Interviewer: The target is a nuclear transport factor 2 family protein from Actinomycetes, possibly shown as a single domain, and the binder is a small helical protein.
Target sequence: MSKNPALTGQDEAEIARLLADYAFSLDRRDWPRVVSLFTEDVSLQIAFDDYLPEAADFQGTSSGSKAVVEGLSQQFKKYDGTQHLLGASQFEVTDGGVHAVTQFVAHHHRGSDYYHTGGTYDDDLVRTPEGWKIARRALLVHWTTGSPDVALAP
Starting binder sequence: SLFSNESPEEIVEKFEKVADKIAKRLEKAGPEEKAEVVEKLANILVHLYGDQEAIKDLLDLLGKDSEEAAEAVKKIFKEILKQYVGSN

Predicted complex (target, then binder):
């Protein structure tokens, strides 16, 4: 529990590369690589509290790296292209690793139609023998623009 | 796993609470507020489900008045619940 010393500059660089690799791998549809960036037992939550308070109880949770990525891959089949842009992260050392908060804008297109989201990744990251991985992610949706029709089959 | 390890009864209660809150907001909404609420709810379903029929049904509410939309939201949510809790 208390074996996480202060972060080194190398640790911060490795974590920044992990988060960038997630965004690049999603946009390349490199699903095996996306799986490898999560721990096997990762938990993903999506929350809408600020977006539509009346629907706050509609938080979605998925667990397991393969299940999480299978869900993403099905959603991505509907888009011609995507681009996920991440800001720099804020880090805090924790007993289990690192807590990271990262702003994002996610772009999704089909032809000239679009659906874009802005939000925050709230992550718990852990060091493993294979490097840093995402053990928990809460995706907090803050805003959207465009039409959800882009996510629907023609 | 979509809504954690909750029992079917807990899932039904959550869906009904959300549907009631949305319907109440829609009952008195003007056209702009109705459009905002309906689009946001459709966007939420994009993130939570792959069920295109439910999302299309919600987007059809953009063409209805707000009281019609309020009634229709409850019906749409009941159809979604049948997927999660089986033959309820």
């Amino acid at each position: 529990m208390s074996k996480n010393p202060a972060l080194t500059g190398q640790d911060e660089a490795e974590i920044a590369r992990l988060l960038a690799d997630y965004a690049f791998s999603l946009d390349r549809r490199d699903w095996p690589r996306v799986v490898s960036l999560f721990t096997e037992d990762v938990s993903l939550q999506i929350a809408f509290d600020d977006y539509l308070p009346e629907a706050a109880d509609f938080q979605g949770t998925s667990s397991g790296s393969k299940a999480v990525v299978e869900g993403l891959s099905q959603q991505f089949k509907k888009y011609d292209g995507t681009q996920h842009l991440l800001g720099a992260s804020q880090f805090e050392v924790t007993d289990g690793g690192v807590h990271a908060v990262t702003q994002f804008v996610a772009h999704h297109h089909r032809g000239s139609d679009y659906y874009h989201t802005g939000g925050t990744y709230d992550d718990d990251l852990v060091r493993t023998p294979e490097g840093w991985k995402i053990a928990r992610r809460a995706l907090l949706v803050h805003w959207t623009t465009g039409s959800p029709d882009v996510a629907l089959a023609p | 796993s979509l809504f954690s390890n909750e029992s079917p009864e807990e899932i039904v209660e959550k869906f009904e609470k959300v549907a009631d809150k949305i319907a109440k907001r829609l009952e008195k909404a003007g056209p702009e507020e109705k459009a905002e609420v309906v689009e946001k709810l459709a966007n939420i379903l994009v993130h939570l489900y792959g069920d295109q029929e439910a999302i299309k049904d919600l987007l059809d509410l953009l063409g209805k008045d707000s009281e019609e939309a309020a009634e229709a939201v409850k019906k749409i949510f009941k159809e979604i619940l049948k997927q999660y809790v089986g033959s309820n």
The structures and the verdicts on binding are all computed predictions, not laboratory measurements. The first design has one mutation, Ala42 to Asp, in the binder's helix 2. How does it compare with the starting binder, our first reference?

Designer: It comes out level in the prediction, so the reference stays. Ala42 only grazes the target's Pro148, and Asp42 does the same. A few contacts elsewhere disappear, including those of binder Ile22 with target Leu52 and binder Leu59 with target Pro148. The new charge probably matters little because the position sits at the edge of the contact area.

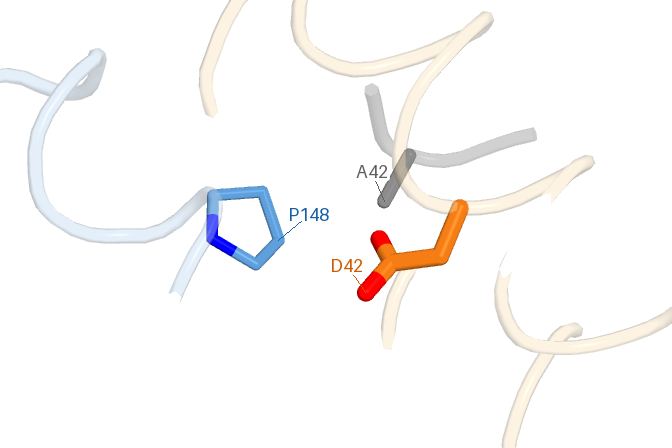
Ala42 to Asp in close-up, with the old side chain gray, the new one orange and the target's Pro148 blue. Only one of the repeated predictions is pictured each time, with dashes for its possible hydrogen bonds; the text follows the consensus of the predictions, so the two can differ.

Interviewer: The next design has two mutations: Leu2 to Lys in the loop before helix 1, and Lys14 to Arg in helix 1. What happens?

Designer: It comes out behind in the prediction, and the reference is kept. Leu2 grazes target Thr61, and Lys2 loses even that. Arg14 stays against target Asp57 and adds a hydrogen bond to the backbone of Gln59, so position 14 looks no poorer on paper. Binder His47 also loses its contact with target Ile46. Swapping a greasy residue for a charged one at position 2 may contribute, but the pair can't be separated.

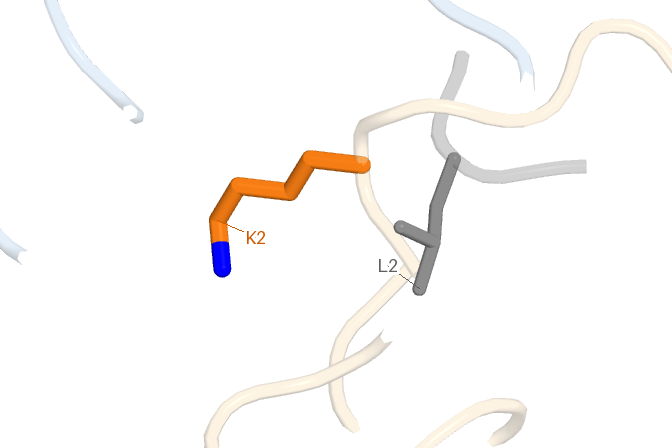
Leu2 to Lys, with the old binder laid onto the new pose and no target residue close enough to be drawn.

Interviewer: Now a charge reversal in helix 2, Lys40 to Glu, on the same reference?

Designer: This mutation is predicted to destabilize the complex by a large margin, so it is dropped. Lys40 hydrogen-bonds to the backbone of target Tyr51 and lies against Tyr51 and Leu52. Glu40 keeps only the contact with the Tyr51 side. Nearby, binder Asn43 lets go of Tyr51 and Pro148, while binder Lys14 gains a hydrogen bond to the backbone of Asp57. The likely reason is the reversed charge, which costs the backbone hydrogen bond.

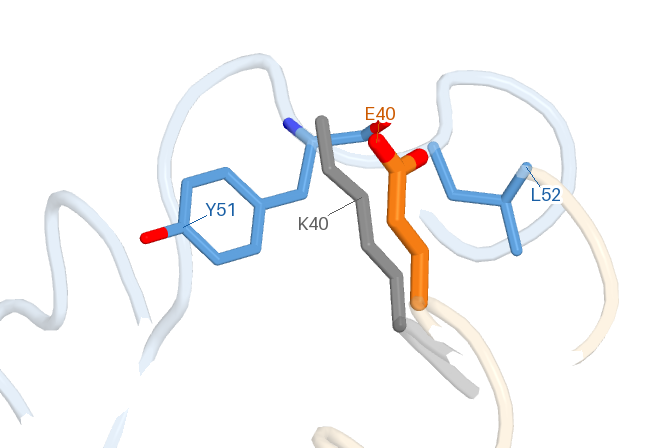
Lys40 to Glu beside the target's Tyr51 and Leu52.

Interviewer: The next design combines Lys14 to Arg and Phe15 to Tyr, both in helix 1, with His47 to Tyr in helix 2. Where does it land?

Designer: Level with the reference, which therefore stays. Arg14 keeps to target Asp57 and hydrogen-bonds to the backbones of Asp57 and Gln59. Tyr15 rests against target Phe58, just as Phe15 does. His47 touches target Ile46 and Phe48 and hydrogen-bonds to Tyr115; Tyr47 gives up that hydrogen bond and spreads over Phe48, Tyr115, Thr117 and Val141. Perhaps the aromatic contacts make up for the lost polar one.

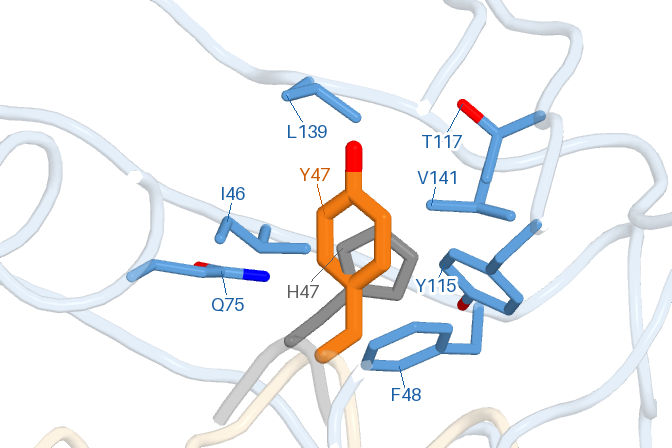
His47 to Tyr among target residues including Ile46, Phe48, Tyr115, Thr117 and Val141.

Interviewer: What about Ser1 to Gln, at the very start of the binder?

Designer: The prediction shows no real difference, and the reference is unchanged. Ser1 has no lasting contact with the target, and Gln1 merely brushes Ser62. Binder Leu41 loses its contact with target Phe58 in this model. A polar residue replacing another at a loose chain end would be expected to change little.

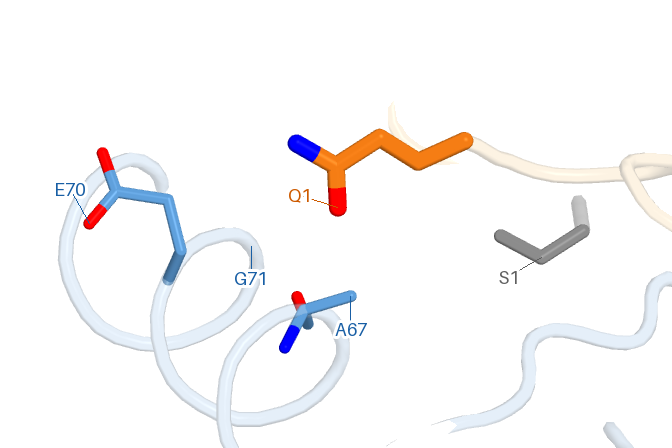
Ser1 to Gln, with the old binder laid onto the new pose, near the target's Ala67, Glu70 and Gly71.

Interviewer: Then Gln52 to Arg, in helix 3?

Designer: It comes out ahead in the prediction and becomes the new reference. Gln52 hydrogen-bonds to the backbone of target Ala153 and rests against that residue. Arg52 keeps the hydrogen bond, adds a salt bridge with Asp149 and reaches Leu152. It also sits near target Arg110, a like charge that should be unfavorable. The opposite charge of Asp149 probably outweighs that. Elsewhere, binder Leu2 gains Gly60, while Val46 and Lys56 each lose a contact.

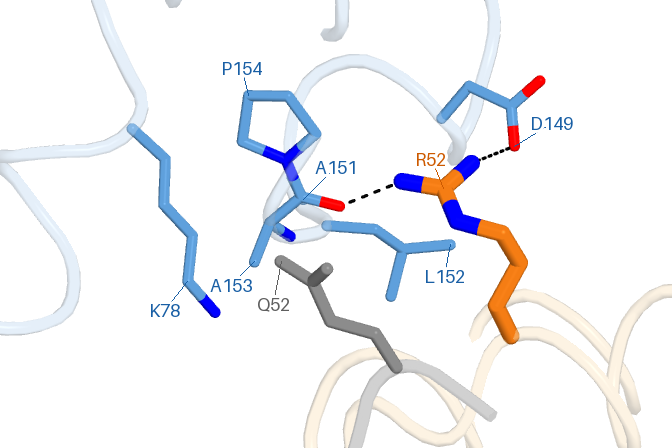
Gln52 to Arg near the target's Asp149, Leu152 and Ala153.

Interviewer: On that new reference, two helix 2 mutations come together: Leu41 to Tyr and Leu48 to Ile. How do they fare?

Designer: Far behind in the prediction, so neither is carried forward. Leu41 covers target Phe58, whereas Tyr41 moves to Leu52. Ile48 holds on to target Phe48 and Phe58 but loses Gln59. Binder Lys14, Ile22 and Val46 each lose a contact too. Changed side-chain shape in a greasy patch may be to blame, though the design can't say which mutation does the harm.

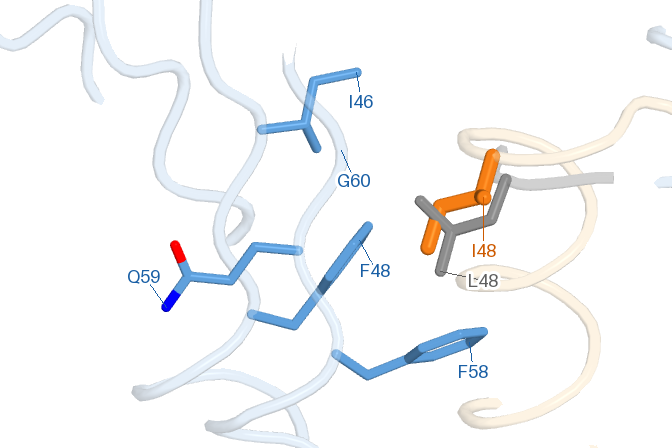
Leu48 to Ile near the target's Phe48, Phe58 and Gln59.

Interviewer: Next, His47 to Ile in helix 2, with Leu59 to Gln in helix 3?

Designer: This pair is predicted to stabilize the complex, and it becomes the reference. The contacts don't explain why. His47 touches target Ile46 and Phe48 and hydrogen-bonds to Tyr115, while Ile47 keeps only Phe48. At position 59, neither leucine nor glutamine has a lasting contact with the target. The gain belongs to the pair, not to either mutation alone.

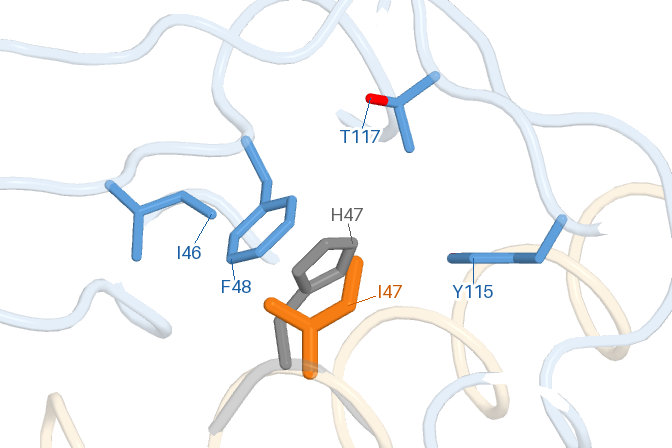
His47 to Ile beside the target's Ile46, Phe48, Tyr115 and Thr117.

Interviewer: Two larger aromatics follow: Ile22 to Tyr in helix 1 and Ile44 to Phe in helix 2. What is the result?

Designer: The design falls far behind in the prediction, and the reference stands. Ile22 lies against target Leu52 and Glu54, and Ile44 sits among Phe48, Tyr51, Leu52 and Phe58. With both replaced, the model can't place the binder reliably, so the new contacts can't be read. Added bulk in a filled greasy patch is a plausible cause, but the two mutations aren't separated.

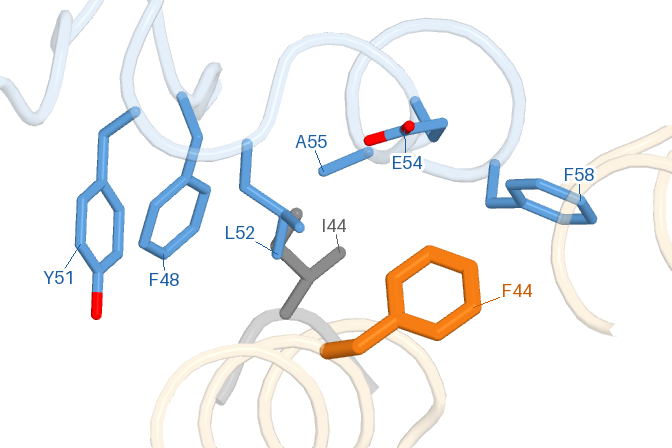
Ile44 to Phe, with target residues including Phe48, Tyr51, Leu52 and Phe58.

Interviewer: Now three at once: Lys21 to Arg in helix 1, Val37 to Leu in helix 2, and Arg52 to Ile in helix 3, undoing the earlier arginine?

Designer: It ranks level with the reference, which is kept. Arg21 holds target Glu54 and the salt bridge with Asp57 exactly as Lys21 does. Leu37, like Val37, only skims Leu52. Ile52 loses everything Arg52 has, including the salt bridge with Asp149. Binder Tyr49 gains target Phe58, and Ile22 loses Leu52. So the arginine's contacts aren't indispensable in this combination, and the contacts don't show what compensates.

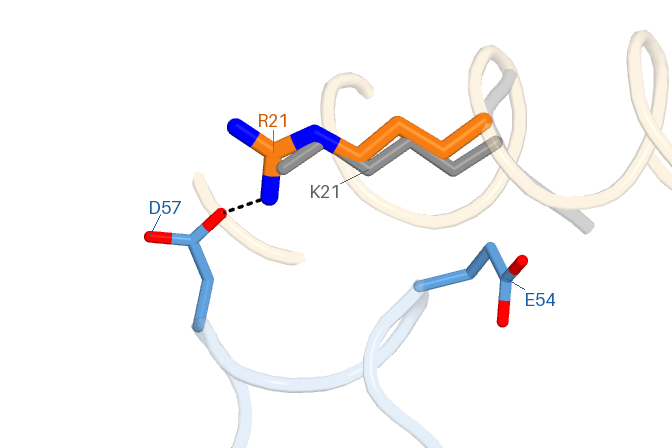
Lys21 to Arg facing the target's Glu54 and Asp57.

Interviewer: Back to helix 1 with a single mutation, Lys14 to Tyr. Better or worse?

Designer: Worse in the prediction, so the lysine stays. In this reference Lys14 touches target Asp57 and Phe58 and hydrogen-bonds to the backbone of Gln59. Tyr14 retains only Asp57, although binder Val18 now reaches Asp57 as well. The likely loss is the positive charge beside an acidic residue.

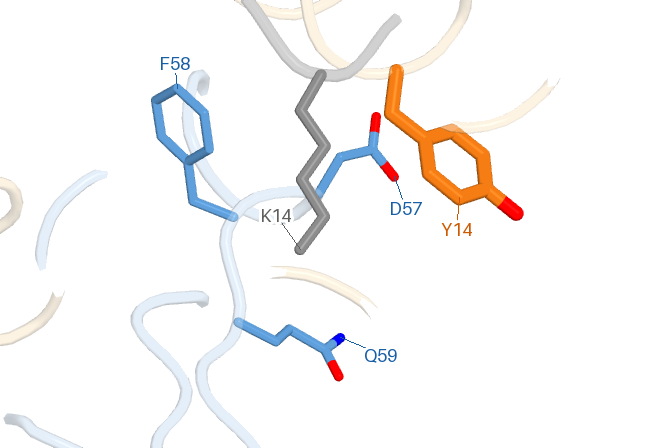
Lys14 to Tyr near the target's Asp57, Phe58 and Gln59.

Interviewer: And Lys21 to Arg by itself?

Designer: No meaningful change is predicted, and the reference remains. Both side chains rest against target Glu54 and form a salt bridge with Asp57. The positive charge is preserved, which probably explains the tie.

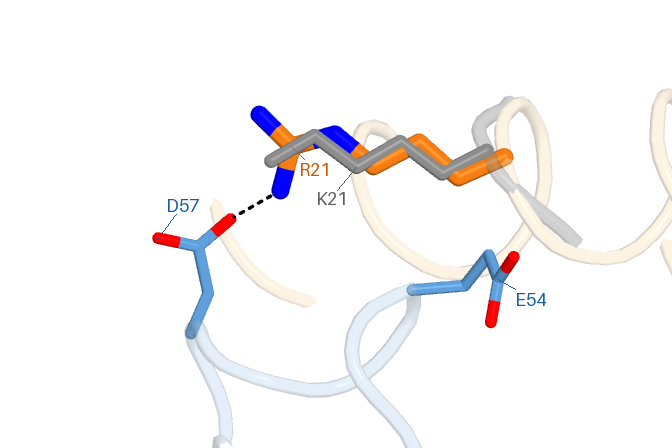
Lys21 to Arg, tested alone, beside the target's Glu54 and Asp57.

Interviewer: Position 14 again, this time Lys14 to Trp?

Designer: This one also comes out behind in the prediction, and it is set aside. Trp14 covers target Asp57, Gln59 and Gly60, but loses Phe58 and the hydrogen bond to Gln59's backbone. Binder Ser4 and Asn5 even gain hydrogen bonds to Thr61 and Ser63. More contact doesn't help here, perhaps because tryptophan, like tyrosine, lacks the lysine's charge.

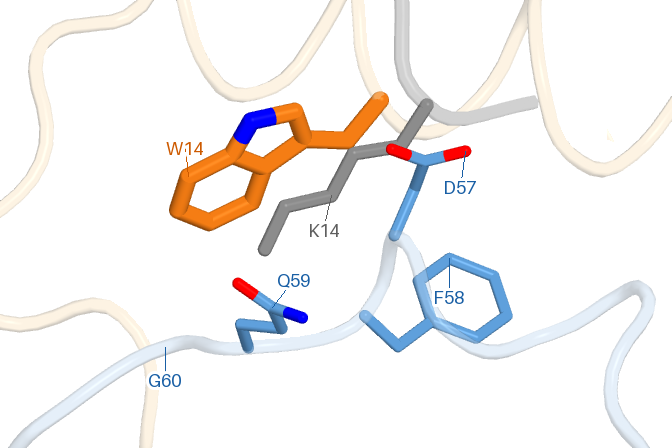
Lys14 to Trp over the target's Asp57, Phe58, Gln59 and Gly60.

Interviewer: Ile44 to Phe returns, now joined by Val37 to His, both in helix 2. Does the new partner change the picture?

Designer: No, the design is again predicted to destabilize the complex strongly, and the reference holds. His37 gains a hydrogen bond to target Glu54. Phe44 still meets Phe48, Leu52 and Phe58 and adds Ala55, but loses Tyr51. Around them, binder Lys14 loses Asp57, Ile22 loses Leu52 and Arg25 loses Glu54. The bulkier ring may disturb its surroundings, though it has never been tested alone.

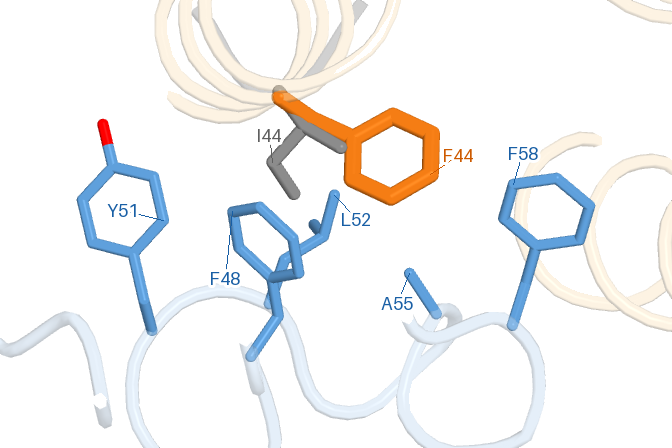
Ile44 to Phe among the target's Phe48, Tyr51, Leu52, Ala55 and Phe58.

Interviewer: Leu41 to Lys in helix 2 is next, as a single mutation?

Designer: It lands far behind in the prediction and is not kept. Leu41 rests against target Leu52 and Phe58. With Lys41 the model gives no trustworthy placement, so its contacts stay unknown. A charge facing a greasy patch is the probable problem.

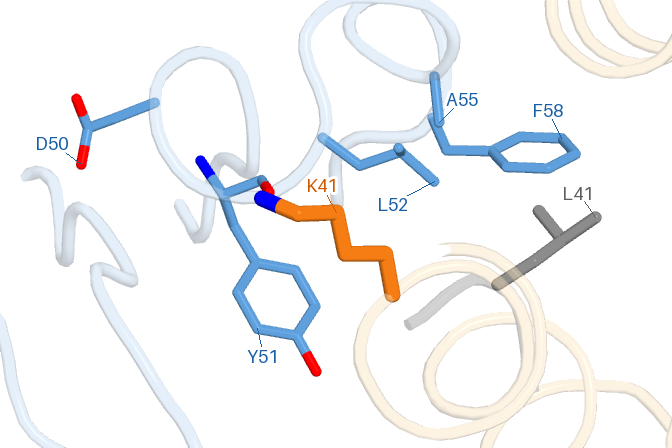
Leu41 to Lys, laid onto the earlier design's pose, near the target's Leu52 and Phe58.

Interviewer: Three mutations now: Leu2 to Val and Ser4 to Glu in the first loop, and Ile22 to Val in helix 1?

Designer: Together they come out ahead in the prediction, and this design becomes the reference. The contacts offer no explanation. Leu2 touches target Leu44, Val68 and Gly71, while Val2 has no lasting contact. Position 4 has none before or after. Ile22 lies against Leu52 and Glu54, while Val22 just skims Glu54. Which of the three helps is unknown.

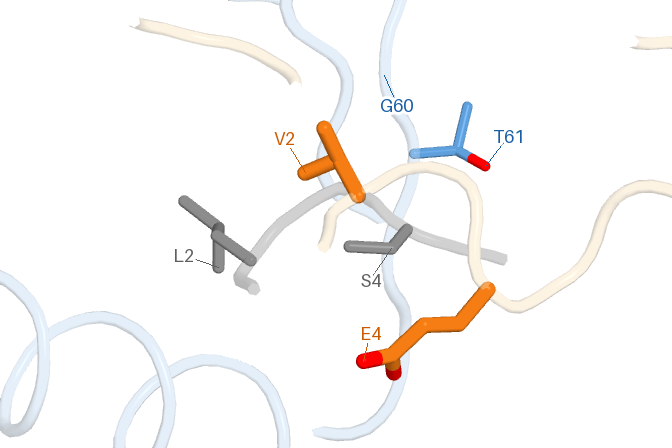
Leu2 to Val and Ser4 to Glu, with the old binder laid onto the new pose, near the target's Gly60 and Thr61.

Interviewer: On that reference, Val46 to Ala in helix 2 is paired with Glu71 to Lys in helix 4?

Designer: The prediction calls it even, so the reference stays. Val46 rests against target Pro148 and Leu152, and the smaller Ala46 only grazes them. Position 71 has no lasting contact either way. Binder Leu41 gains Phe58 and Ile55 gains Leu152, while Lys17 loses Asp57. Those gains may offset the trimmed side chain.

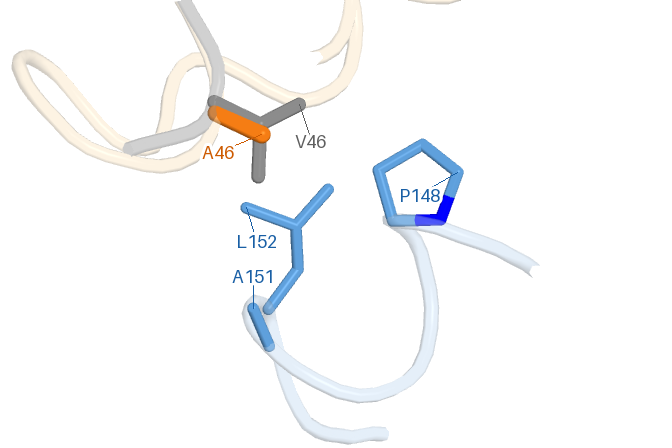
Val46 to Ala near the target's Pro148, Ala151 and Leu152.

Interviewer: And Val46 to Ala once more, with Asn43 to Met and Tyr49 to Phe, all in helix 2?

Designer: Another tie in the prediction, and the reference is unchanged. Asn43 hydrogen-bonds to target Tyr51 and Thr144; Met43 loses both bonds and Tyr51 itself, but stays against Tyr115, Thr144 and Pro148. Ala46 keeps Pro148 and Leu152. Phe49 gains Phe58, where Tyr49 has no lasting contact. Greasy contact may stand in for the lost polar bonds.

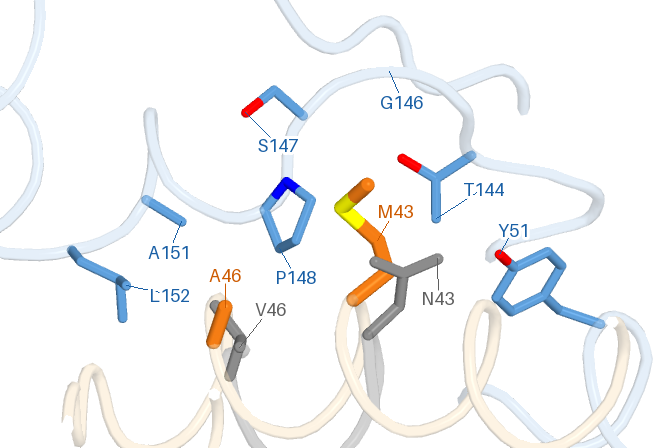
Asn43 to Met and Val46 to Ala near target residues including Tyr51, Thr144, Pro148 and Leu152.

Interviewer: Which design is the overall best?

Designer: The one carrying Leu2 to Val, Ser4 to Glu, Ile22 to Val, His47 to Ile, Gln52 to Arg and Leu59 to Gln. It ranks far ahead of the starting binder in the prediction, with a confidently modelled interface.
Final binder sequence: SVFENESPEEIVEKFEKVADKVAKRLEKAGPEEKAEVVEKLANILVILYGDREAIKDLQDLLGKDSEEAAEAVKKIFKEILKQYVGSN

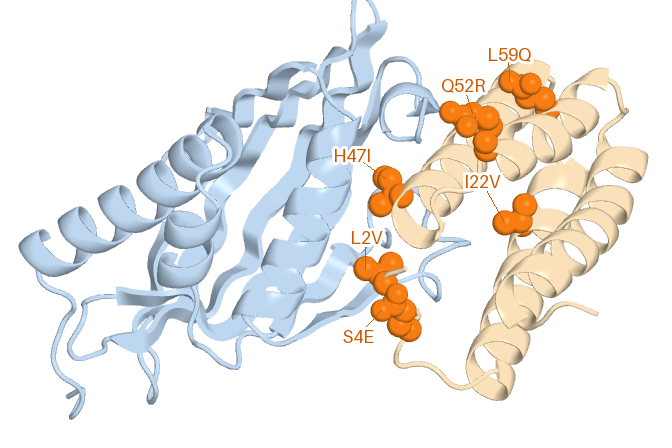
The whole final complex, with the target pale blue, the binder pale orange and the side chains that differ from the start shown as orange spheres.

Interviewer: What does this target want from a binder?

Designer: The predictions favor a greasy helix 2 center framed by positive charge. Leucine at 41 suits target Leu52 and Phe58; lysine there fares badly alone, and tyrosine does so in a pair. Isoleucine at 44 fits among Phe48, Tyr51, Leu52 and Phe58, and both designs with phenylalanine there fall far behind, though always with a partner mutation.

Around that center, keep lysine at 40 for Tyr51's backbone and avoid glutamate. Keep a positive charge at 21, where lysine and arginine tie, facing Glu54 and Asp57. At 14, lysine is the safest choice: tyrosine and tryptophan each lose ground, while arginine gives mixed results in combinations. Arginine at 52 improves on glutamine by reaching Asp149, yet isoleucine ties with it in a combination, so it helps without being proven essential.

Positions 43 and 46 look tolerant, again only in combinations. Isoleucine at 47 and the changes at 2, 4, 22 and 59 belong to favored groups, but their separate effects remain open.